Interviewer: Which surface does this nanobody cover on its target, a NIPSNAP family protein from Micromonosporaceae?

The target sequence is: MITCVVHYVIDPAQIEAFERFAREWMRLVAKHGGVHHGYFLPAEGASDRAEALFSFESLAAYERYRTRFGNDPEFVAADQIREDSGCVLRYERTFMRPFLPST

The starting nanobody is: QVKLEESGGGLVQAGRSLRLSCAASEHTFINYDTGWFRQAPGKERESVAVIRDFNGRISYADSVKGRFTISRDNAKKTLYLQMNSLKPEDTAVYYCAAKRLSGREWDSWGQGTQVTVSS

Structure prediction before any mutation:
């Protein structure tokens, strides 16, 4: 299993739009075979940093999911929220091996 | 900066097909917009096809829509351009390029590969 960590720099004035984008993106990751672990938004500290974490069984599975972005109208619509609002100023994806607590 | 190397160019008859490849040394296409550009003699360099990294959205120049297909395989660290139904006006040097999303300009370029389409 591999976890994609997305490190966002956001416009704090557009936090509500970022939340709408994030809600749709979480659903779409799940639709396409991923497990989304949530978005983590500013609370204390920097007002413009957010993190999102989601996992696939492998990097190959992640790449197959990526091929669907441009072809699924729901992805296009969700990304339009980001484009229209300008809520994401910068991002970077880092791929990590999960080491999660047992439940 | 990403090191990029194109291959697959050459001389080909009009109506035929050619596939260009662009190799990178690492997982460099993650977090990069990637694309193919071309420059014919005496003309400005033009965008041919681009993949946006964020959403996977692809855009094509109008002159190549329906004939050319861009794709990338991050596991193989390779960007491709499938060129079908080639025309003499497709003759150009083709460049692979990458842009880190914090940058505003395409800042990584291959050396180019010549494509010549004869009638």
């Amino acid at each position: 299993m591999i976890t994609c960590v997305v490190h966002y720099v956001i416009d704090p004035a557009q936090i509500e739009a970022f939340e709408r984008f994030a809600r749709e993106w979480m659903r779409l990751v799940a639709k396409h075979g991923g497990v989304h672990h949530g978005y983590f938004l500013p609370a204390e500290g920097a007002s413009d940093r957010a993190e999102a974490l989601f996992s696939f069984e492998s990097l190959a599975a992640y790449e197959r999911y990526r091929t669907r972005f441009g072809n699924d109208p729901e992805f296009v619509a969700a990304d339009q929220i980001r484009e229209d609002s300008g809520c994401v100023l910068r991002y970077e994806r880092t791929f990590m091996r999960p080491f999660l607590p047992s439940t | 900066q990403v090191k990029l190397e194109e291959s697959g160019g050459g001389l080909v008859q009009a109506g035929r097909s050619l596939r260009l490849s662009c190799a990178a040394s690492e997982h460099t296409f993650i977090n990069y917009d990637t694309g193919w550009f071309r420059q014919a003699p005496g003309k400005e360099r033009e965008s041919v096809a681009v993949i946006r990294d964020f959403n996977g959205r692809i855009s094509y120049a109008d002159s190549v829509k329906g004939r050319f297909t861009i794709s990338r395989d991050n596991a193989k660290k390779t960007l491709y351009l499938q060129m079908n139904s080639l025309k003499p006006e497709d003759t150009a040097v083709y460049y692979c390029a990458a842009k880190r999303l914090s940058g505003r300009e395409w800042d990584s370029w291959g050396q180019g590969t010549q494509v010549t389409v004869s009638s």

Designer: It covers a patch where helices meet strands, mixing aromatic side chains with charged ones. Every structure and outcome here is computed, and none is measured. Numbering runs sequentially along each chain, without an antibody scheme.

Interviewer: Round one is p.Asp53Gly, in CDR2. The binder's Asp53 forms salt bridges with target Arg66 and Arg93, and hydrogen bonds with Tyr91 and Arg66. Does the mutation make the binder less effective?

Designer: Yes, it is predicted to be less effective, so Asp53 stays. No reliable bound arrangement emerges. Glycine removes the charge and loosens the loop, and either could matter.

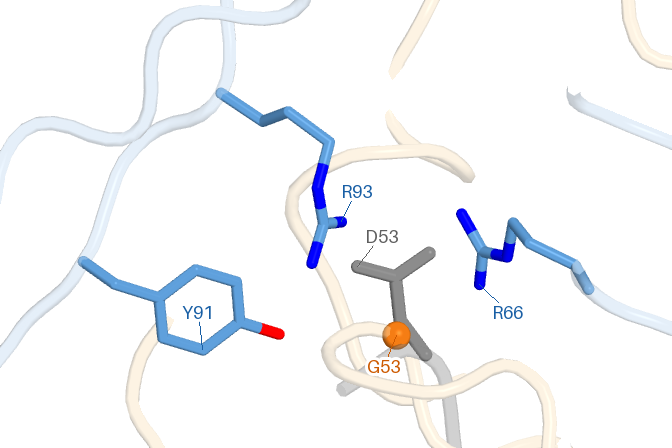
The p.Asp53Gly site, with the old side chain in gray, the new residue in orange, and target Arg66, Tyr91 and Arg93 in blue. Here and below, any dashes link polar atoms that lie close in one sampled model; the text counts only contacts that most of the models share.

Interviewer: Next door, the binder's Phe54 rests against target Tyr8, Phe21, Asp79, Arg82 and Tyr91, while its backbone hydrogen-bonds to Tyr91 and Arg93. Is p.Phe54Ser worth pursuing?

Designer: No, predicted binding is worse, and the variant cannot be placed with confidence. Serine is probably too small and polar to fill this partly aromatic pocket.

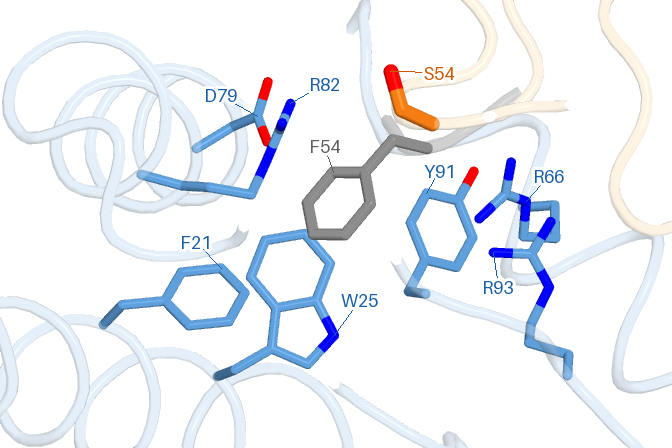
The p.Phe54Ser mutation among target Phe21, Trp25, Asp79, Arg82 and Tyr91.

Interviewer: In that same pocket, would you keep p.Phe54Trp or drop it?

Designer: Keep it; modelled binding improves, making this the best design so far. Tryptophan adds contact with target Trp25 and Arg93, hydrogen-bonds to Asp79, and gains a backbone hydrogen bond to Arg66. Neither it nor the binder's Asn55 now lies snugly against Asp79. The larger ring likely fills the pocket better, and it offers an NH donor that phenylalanine lacks.

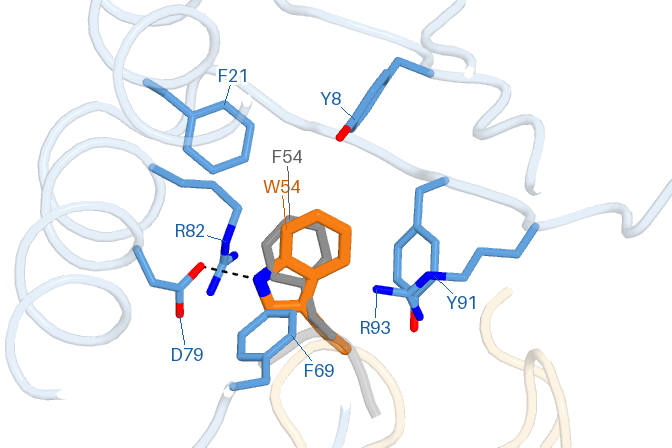
The p.Phe54Trp mutation with target Tyr8, Phe21, Asp79, Arg82, Tyr91 and Arg93.

Interviewer: In CDR1, Asn31 lies against target Glu92 and Arg93 and hydrogen-bonds to the Arg93 backbone. Does p.Asn31Gln weaken binding?

Designer: Yes, the prediction is far worse than for the best design so far, with no trustworthy placement. Glutamine retains the amide, but its extra carbon may push that group out of line with the target strand.

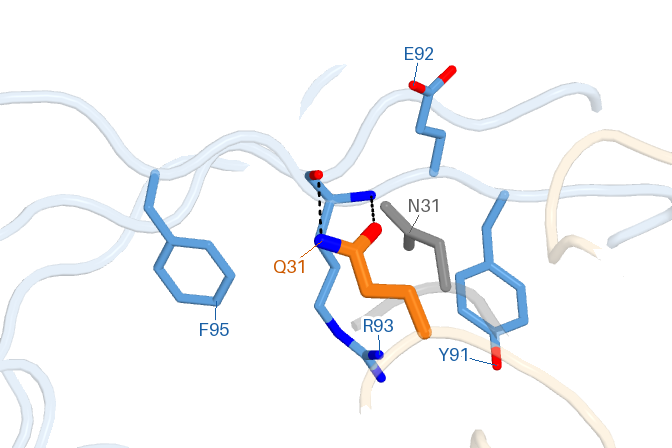
The p.Asn31Gln mutation beside target Tyr91, Glu92, Arg93 and Phe95.

Interviewer: Asp33, also in CDR1, has no consistent contact with the target. Is p.Asp33Asn worth following up?

Designer: No, it is expected to bind worse. The nanobody shifts, so its Arg52 forms a salt bridge with target Glu83 and its Asp53 backbone bonds to Tyr91. Meanwhile its Ile30 leaves target Phe95, and Asn31 loses both the Glu92 contact and the bond to the Arg93 backbone. Asp33 may help position the loops indirectly.

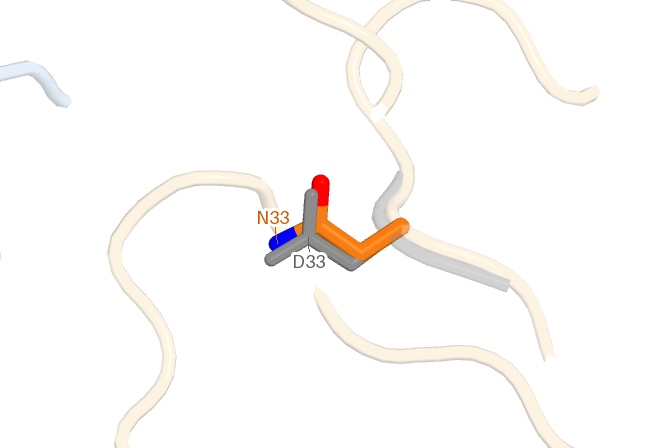
The p.Asp33Asn mutation, with the old binder laid onto the new pose and no target residue near enough to draw.

Interviewer: The binder's Asp53 now has a salt bridge to target Arg93 and hydrogen bonds to Arg66 and Tyr91. Keep or drop p.Asp53Glu?

Designer: Drop it; computed binding suffers badly, and the complex is left uncertain. The charge is unchanged, which suggests that the reach of the carboxylate matters too.

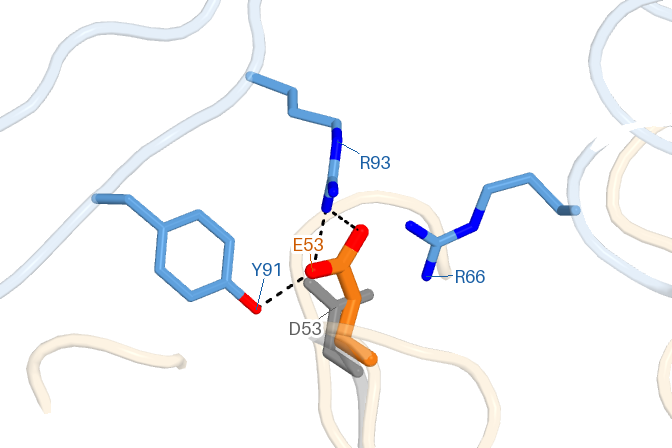
The p.Asp53Glu mutation near target Arg66, Tyr91 and Arg93.

Interviewer: The binder's Trp54 sits among target Tyr8, Phe21, Trp25, Arg82, Tyr91 and Arg93, bonding to Asp79. Does p.Trp54His make it less effective?

Designer: Yes, far less in the prediction, which yields no dependable arrangement. Histidine is aromatic and can donate a hydrogen bond, but is probably too small and polar here.

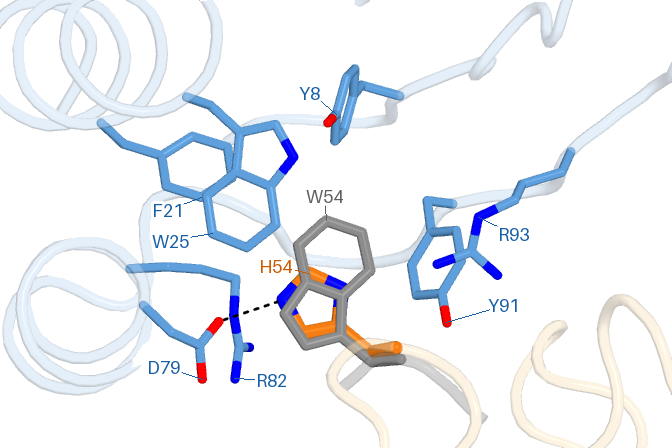
The p.Trp54His mutation among target Tyr8, Phe21, Trp25, Asp79 and Tyr91.

Interviewer: Is p.Asp53Leu worth pursuing, where the binder's aspartate meets target Arg66, Tyr91 and Arg93?

Designer: No, modelled binding is much worse, with no convincing fit. Leucine branches like aspartate, but its side chain makes neither salt bridges nor hydrogen bonds, presumably leaving those polar partners unsatisfied.

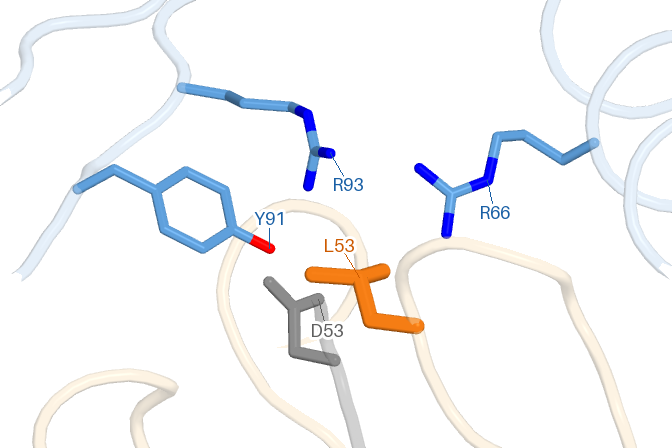
The p.Asp53Leu mutation facing target Arg66, Tyr91 and Arg93.

Interviewer: Back at the binder's Asn31, against target Glu92 and Arg93, would you keep p.Asn31Asp?

Designer: Drop it; predicted binding falls sharply, and the binder's position is unresolved. Aspartate has a similar shape, but loses the amide donor and may be repelled by Glu92.

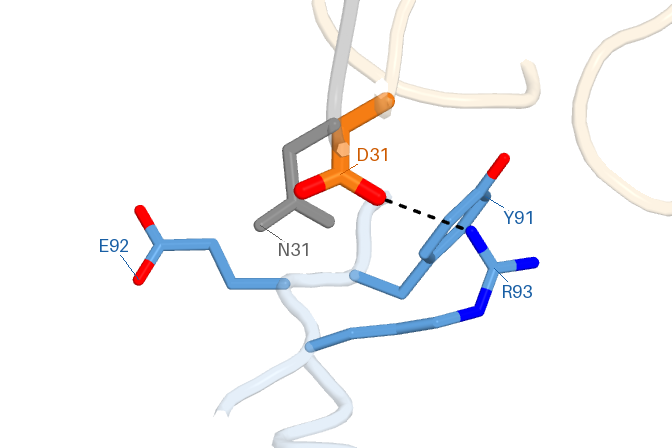
The p.Asn31Asp mutation beside target Tyr91, Glu92 and Arg93.

Interviewer: And p.Asn31Trp, replacing the same asparagine and its bond to the target's Arg93 backbone? Does that impair binding?

Designer: Yes, severely, by the prediction. No credible complex comes out. The bulky ring likely cannot take the place of a small amide lying close to the strand.

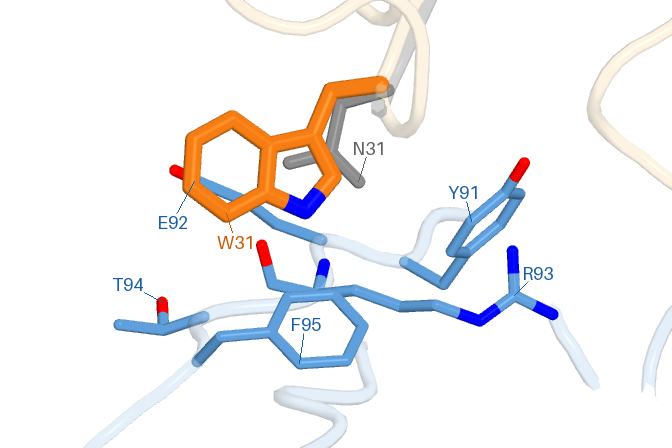
The p.Asn31Trp variant laid onto the earlier design's pose, with target Tyr91, Glu92, Arg93, Thr94 and Phe95.

Interviewer: Gly56 in CDR2 only grazes target Arg66. Is p.Gly56Lys worth taking further?

Designer: No, it is expected to bind worse. Lysine presses against Arg66, while hydrogen bonds disappear from the binder's Trp54 backbone to target Arg93 and from framework Asn74 to target Glu63. Framework Arg72 is no longer close to Arg66, but the new positive charge may bring its own repulsion, or the loop may need glycine's flexibility.

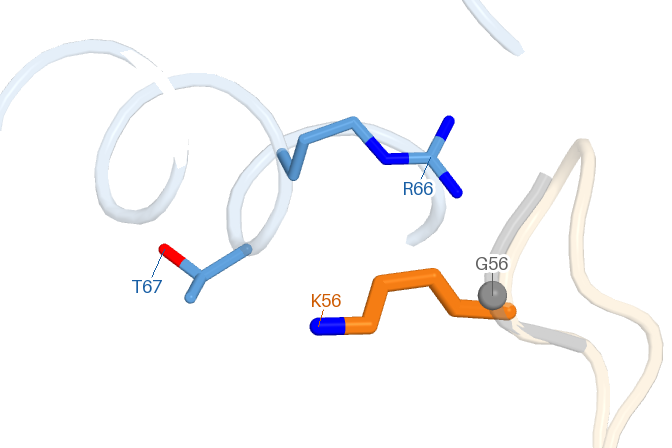
The p.Gly56Lys mutation near target Arg66 and Thr67.

Interviewer: Ile30 in CDR1 leans on target Phe95. Would you keep or drop p.Ile30Met?

Designer: Either way; computed binding hardly shifts, so the best design so far retains isoleucine. Methionine also contacts Phe95 and apparently supplies a comparable hydrophobic surface.

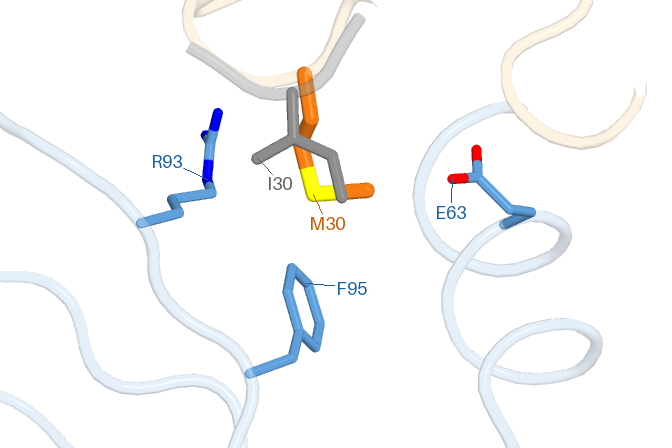
The p.Ile30Met mutation with target Glu63, Arg93 and Phe95.

Interviewer: In CDR3, Leu101 rests on target Tyr91. Does p.Leu101Val make the binder less effective?

Designer: No, it is predicted to be more effective, and Val101 joins Trp54 in the best design so far. Valine touches the same tyrosine, so the contacts don't explain the gain. Its shorter, less flexible side chain might settle more easily.

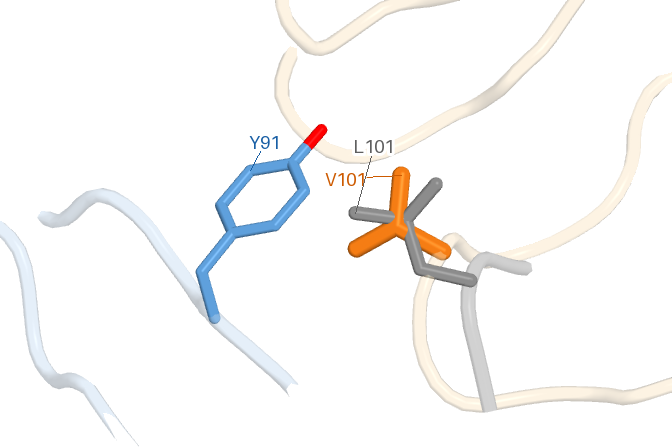
The p.Leu101Val mutation beside target Tyr91.

Interviewer: The next round is p.Trp54Asn, where the binder's tryptophan occupies the aromatic pocket and bonds to target Asp79. Is it worth pursuing?

Designer: No, modelled binding is far worse, without a reliable placement. Asparagine can donate a hydrogen bond, but that seems no substitute for a broad ring.

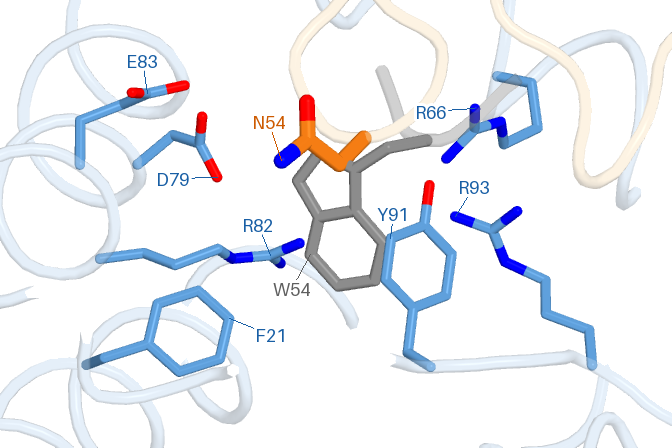
The p.Trp54Asn mutation among target Phe21, Asp79, Arg82, Tyr91 and Arg93.

Interviewer: Asn55 in CDR2 contacts target Phe69 and hydrogen-bonds to Asp79. Keep or drop p.Asn55His?

Designer: Drop it; predicted binding suffers greatly. Histidine nestles against target Trp25, Phe69 and Phe75 but loses the Asp79 bond. The binder's Trp54 now presses on Asp79, giving up its contacts with Tyr8 and Arg93, including the backbone bond to Arg93. The added ring seems to unseat its neighbor.

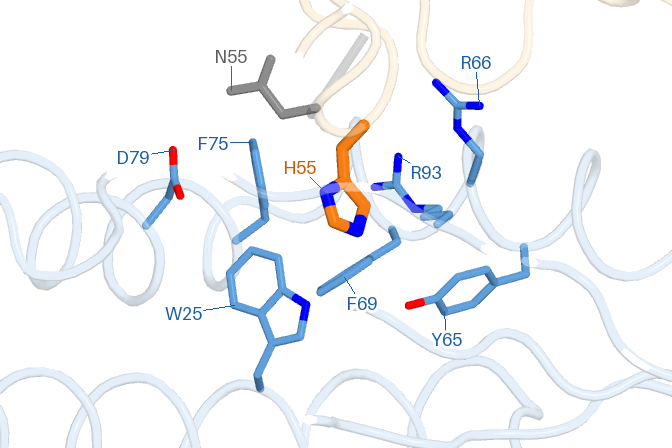
The p.Asn55His mutation with target Trp25, Phe69, Phe75 and Asp79.

Interviewer: Returning to the binder's Ile30, on target Phe95, does p.Ile30Leu weaken binding?

Designer: No, computed binding strengthens, so Leu30 is carried forward with Trp54 and Val101. Its partner is still Phe95, so the contacts offer no clear explanation. Moving the branch point outward may suit the ring better than isoleucine or unbranched methionine does.

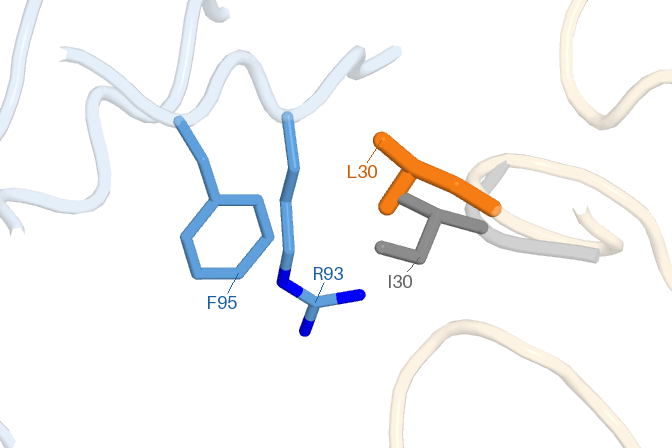
The p.Ile30Leu mutation beside target Arg93 and Phe95.

Interviewer: The binder's Asp53 now bonds through its backbone to target Arg66 and Arg93, keeping its Tyr91 hydrogen bond and Arg93 salt bridge. Is p.Asp53Arg worth following up?

Designer: No, it is expected to bind far worse, and no bound arrangement is convincing. A long, positive side chain probably crowds and repels the target's arginines.

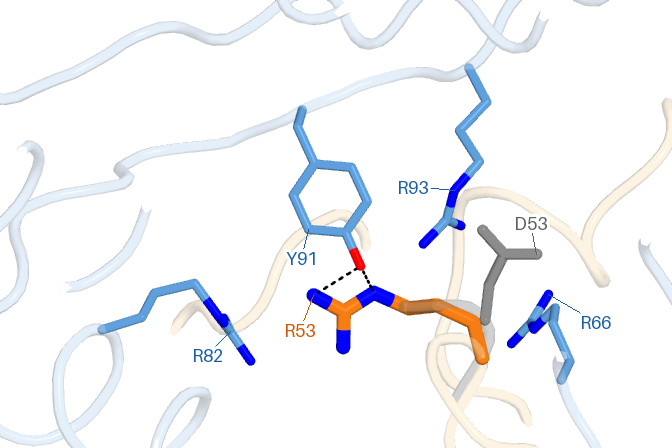
The p.Asp53Arg mutation near target Arg66, Arg82, Tyr91 and Arg93.

Interviewer: Would you keep p.Asn55Ser, where the binder's asparagine reaches target Phe69 and Asp79?

Designer: Drop it; modelled binding suffers. Serine merely brushes target Arg66 and Phe69, the Asp79 bond is gone, and the binder's Asp53 loses its backbone bond to Arg93. Serine is likely too short to span the gap.

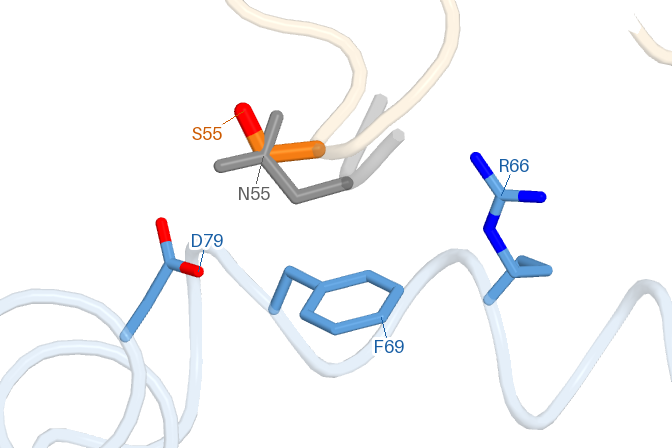
The p.Asn55Ser mutation with target Arg66, Phe69 and Asp79.

Interviewer: The binder's Leu30 sits against target Phe95. Does p.Leu30Ala make it less effective?

Designer: Yes, much less effective in the prediction. Alanine scarcely reaches Phe95, and the binder's Asp53 again loses its backbone bond to target Arg93. Hydrophobic bulk here may also steady the neighboring loop on the target.

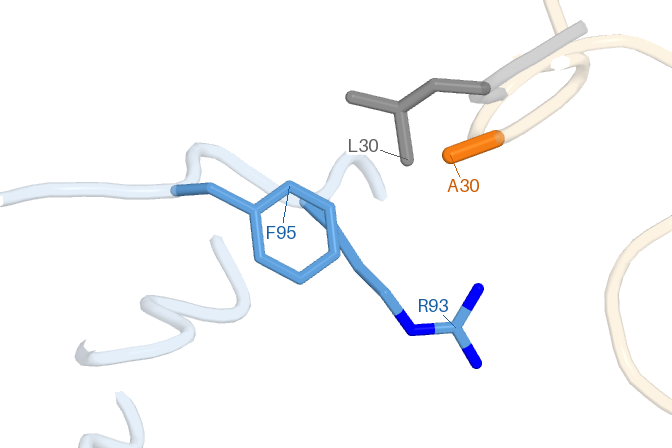
The p.Leu30Ala mutation beside target Arg93 and Phe95.

Interviewer: Which design comes out best overall?

Designer: The one carrying p.Ile30Leu, p.Phe54Trp and p.Leu101Val. It is predicted to bind far better than the start, though confidence in its interface is only moderate.

Its sequence is: QVKLEESGGGLVQAGRSLRLSCAASEHTFLNYDTGWFRQAPGKERESVAVIRDWNGRISYADSVKGRFTISRDNAKKTLYLQMNSLKPEDTAVYYCAAKRVSGREWDSWGQGTQVTVSS

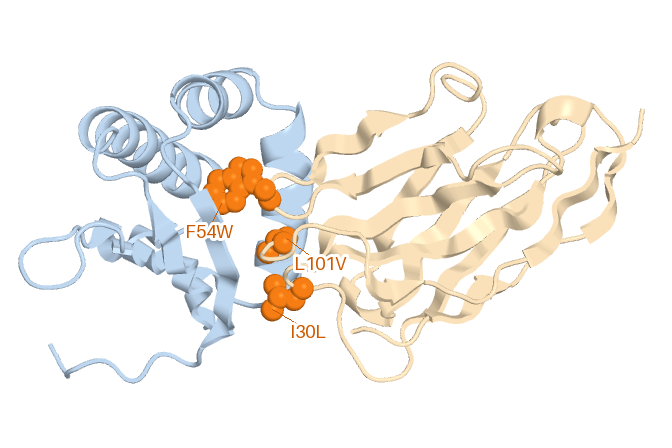
The whole final complex, with the target pale blue, the binder pale orange, and the side chains that differ from the start as orange spheres.

Interviewer: So what does this target want from a binder?

Designer: The predictions favor an interface built around CDR2. Binder position 54 wants a large aromatic, preferably tryptophan, to fill the pocket and bond to target Asp79. Position 53 favors aspartate facing target Arg93 and Tyr91, and position 55 favors asparagine reaching Asp79. In CDR1, asparagine at 31 suits the target's strand backbone.

Around that core, the predictions reward hydrophobic shape: leucine at 30 against target Phe95, and valine at 101 against Tyr91. The modelled interface also pairs binder Arg57 with target Glu83, Arg100 with Glu92, and Asn74 with Glu63, though no mutation tests these.

They disfavor small residues at binder positions 30 and 54, positive side chains near target Arg66 and Arg93, and even mild changes of length or charge at 31 and 53. Neutralizing Asp33 is disfavored too, so a residue without steady target contact may still be worth preserving.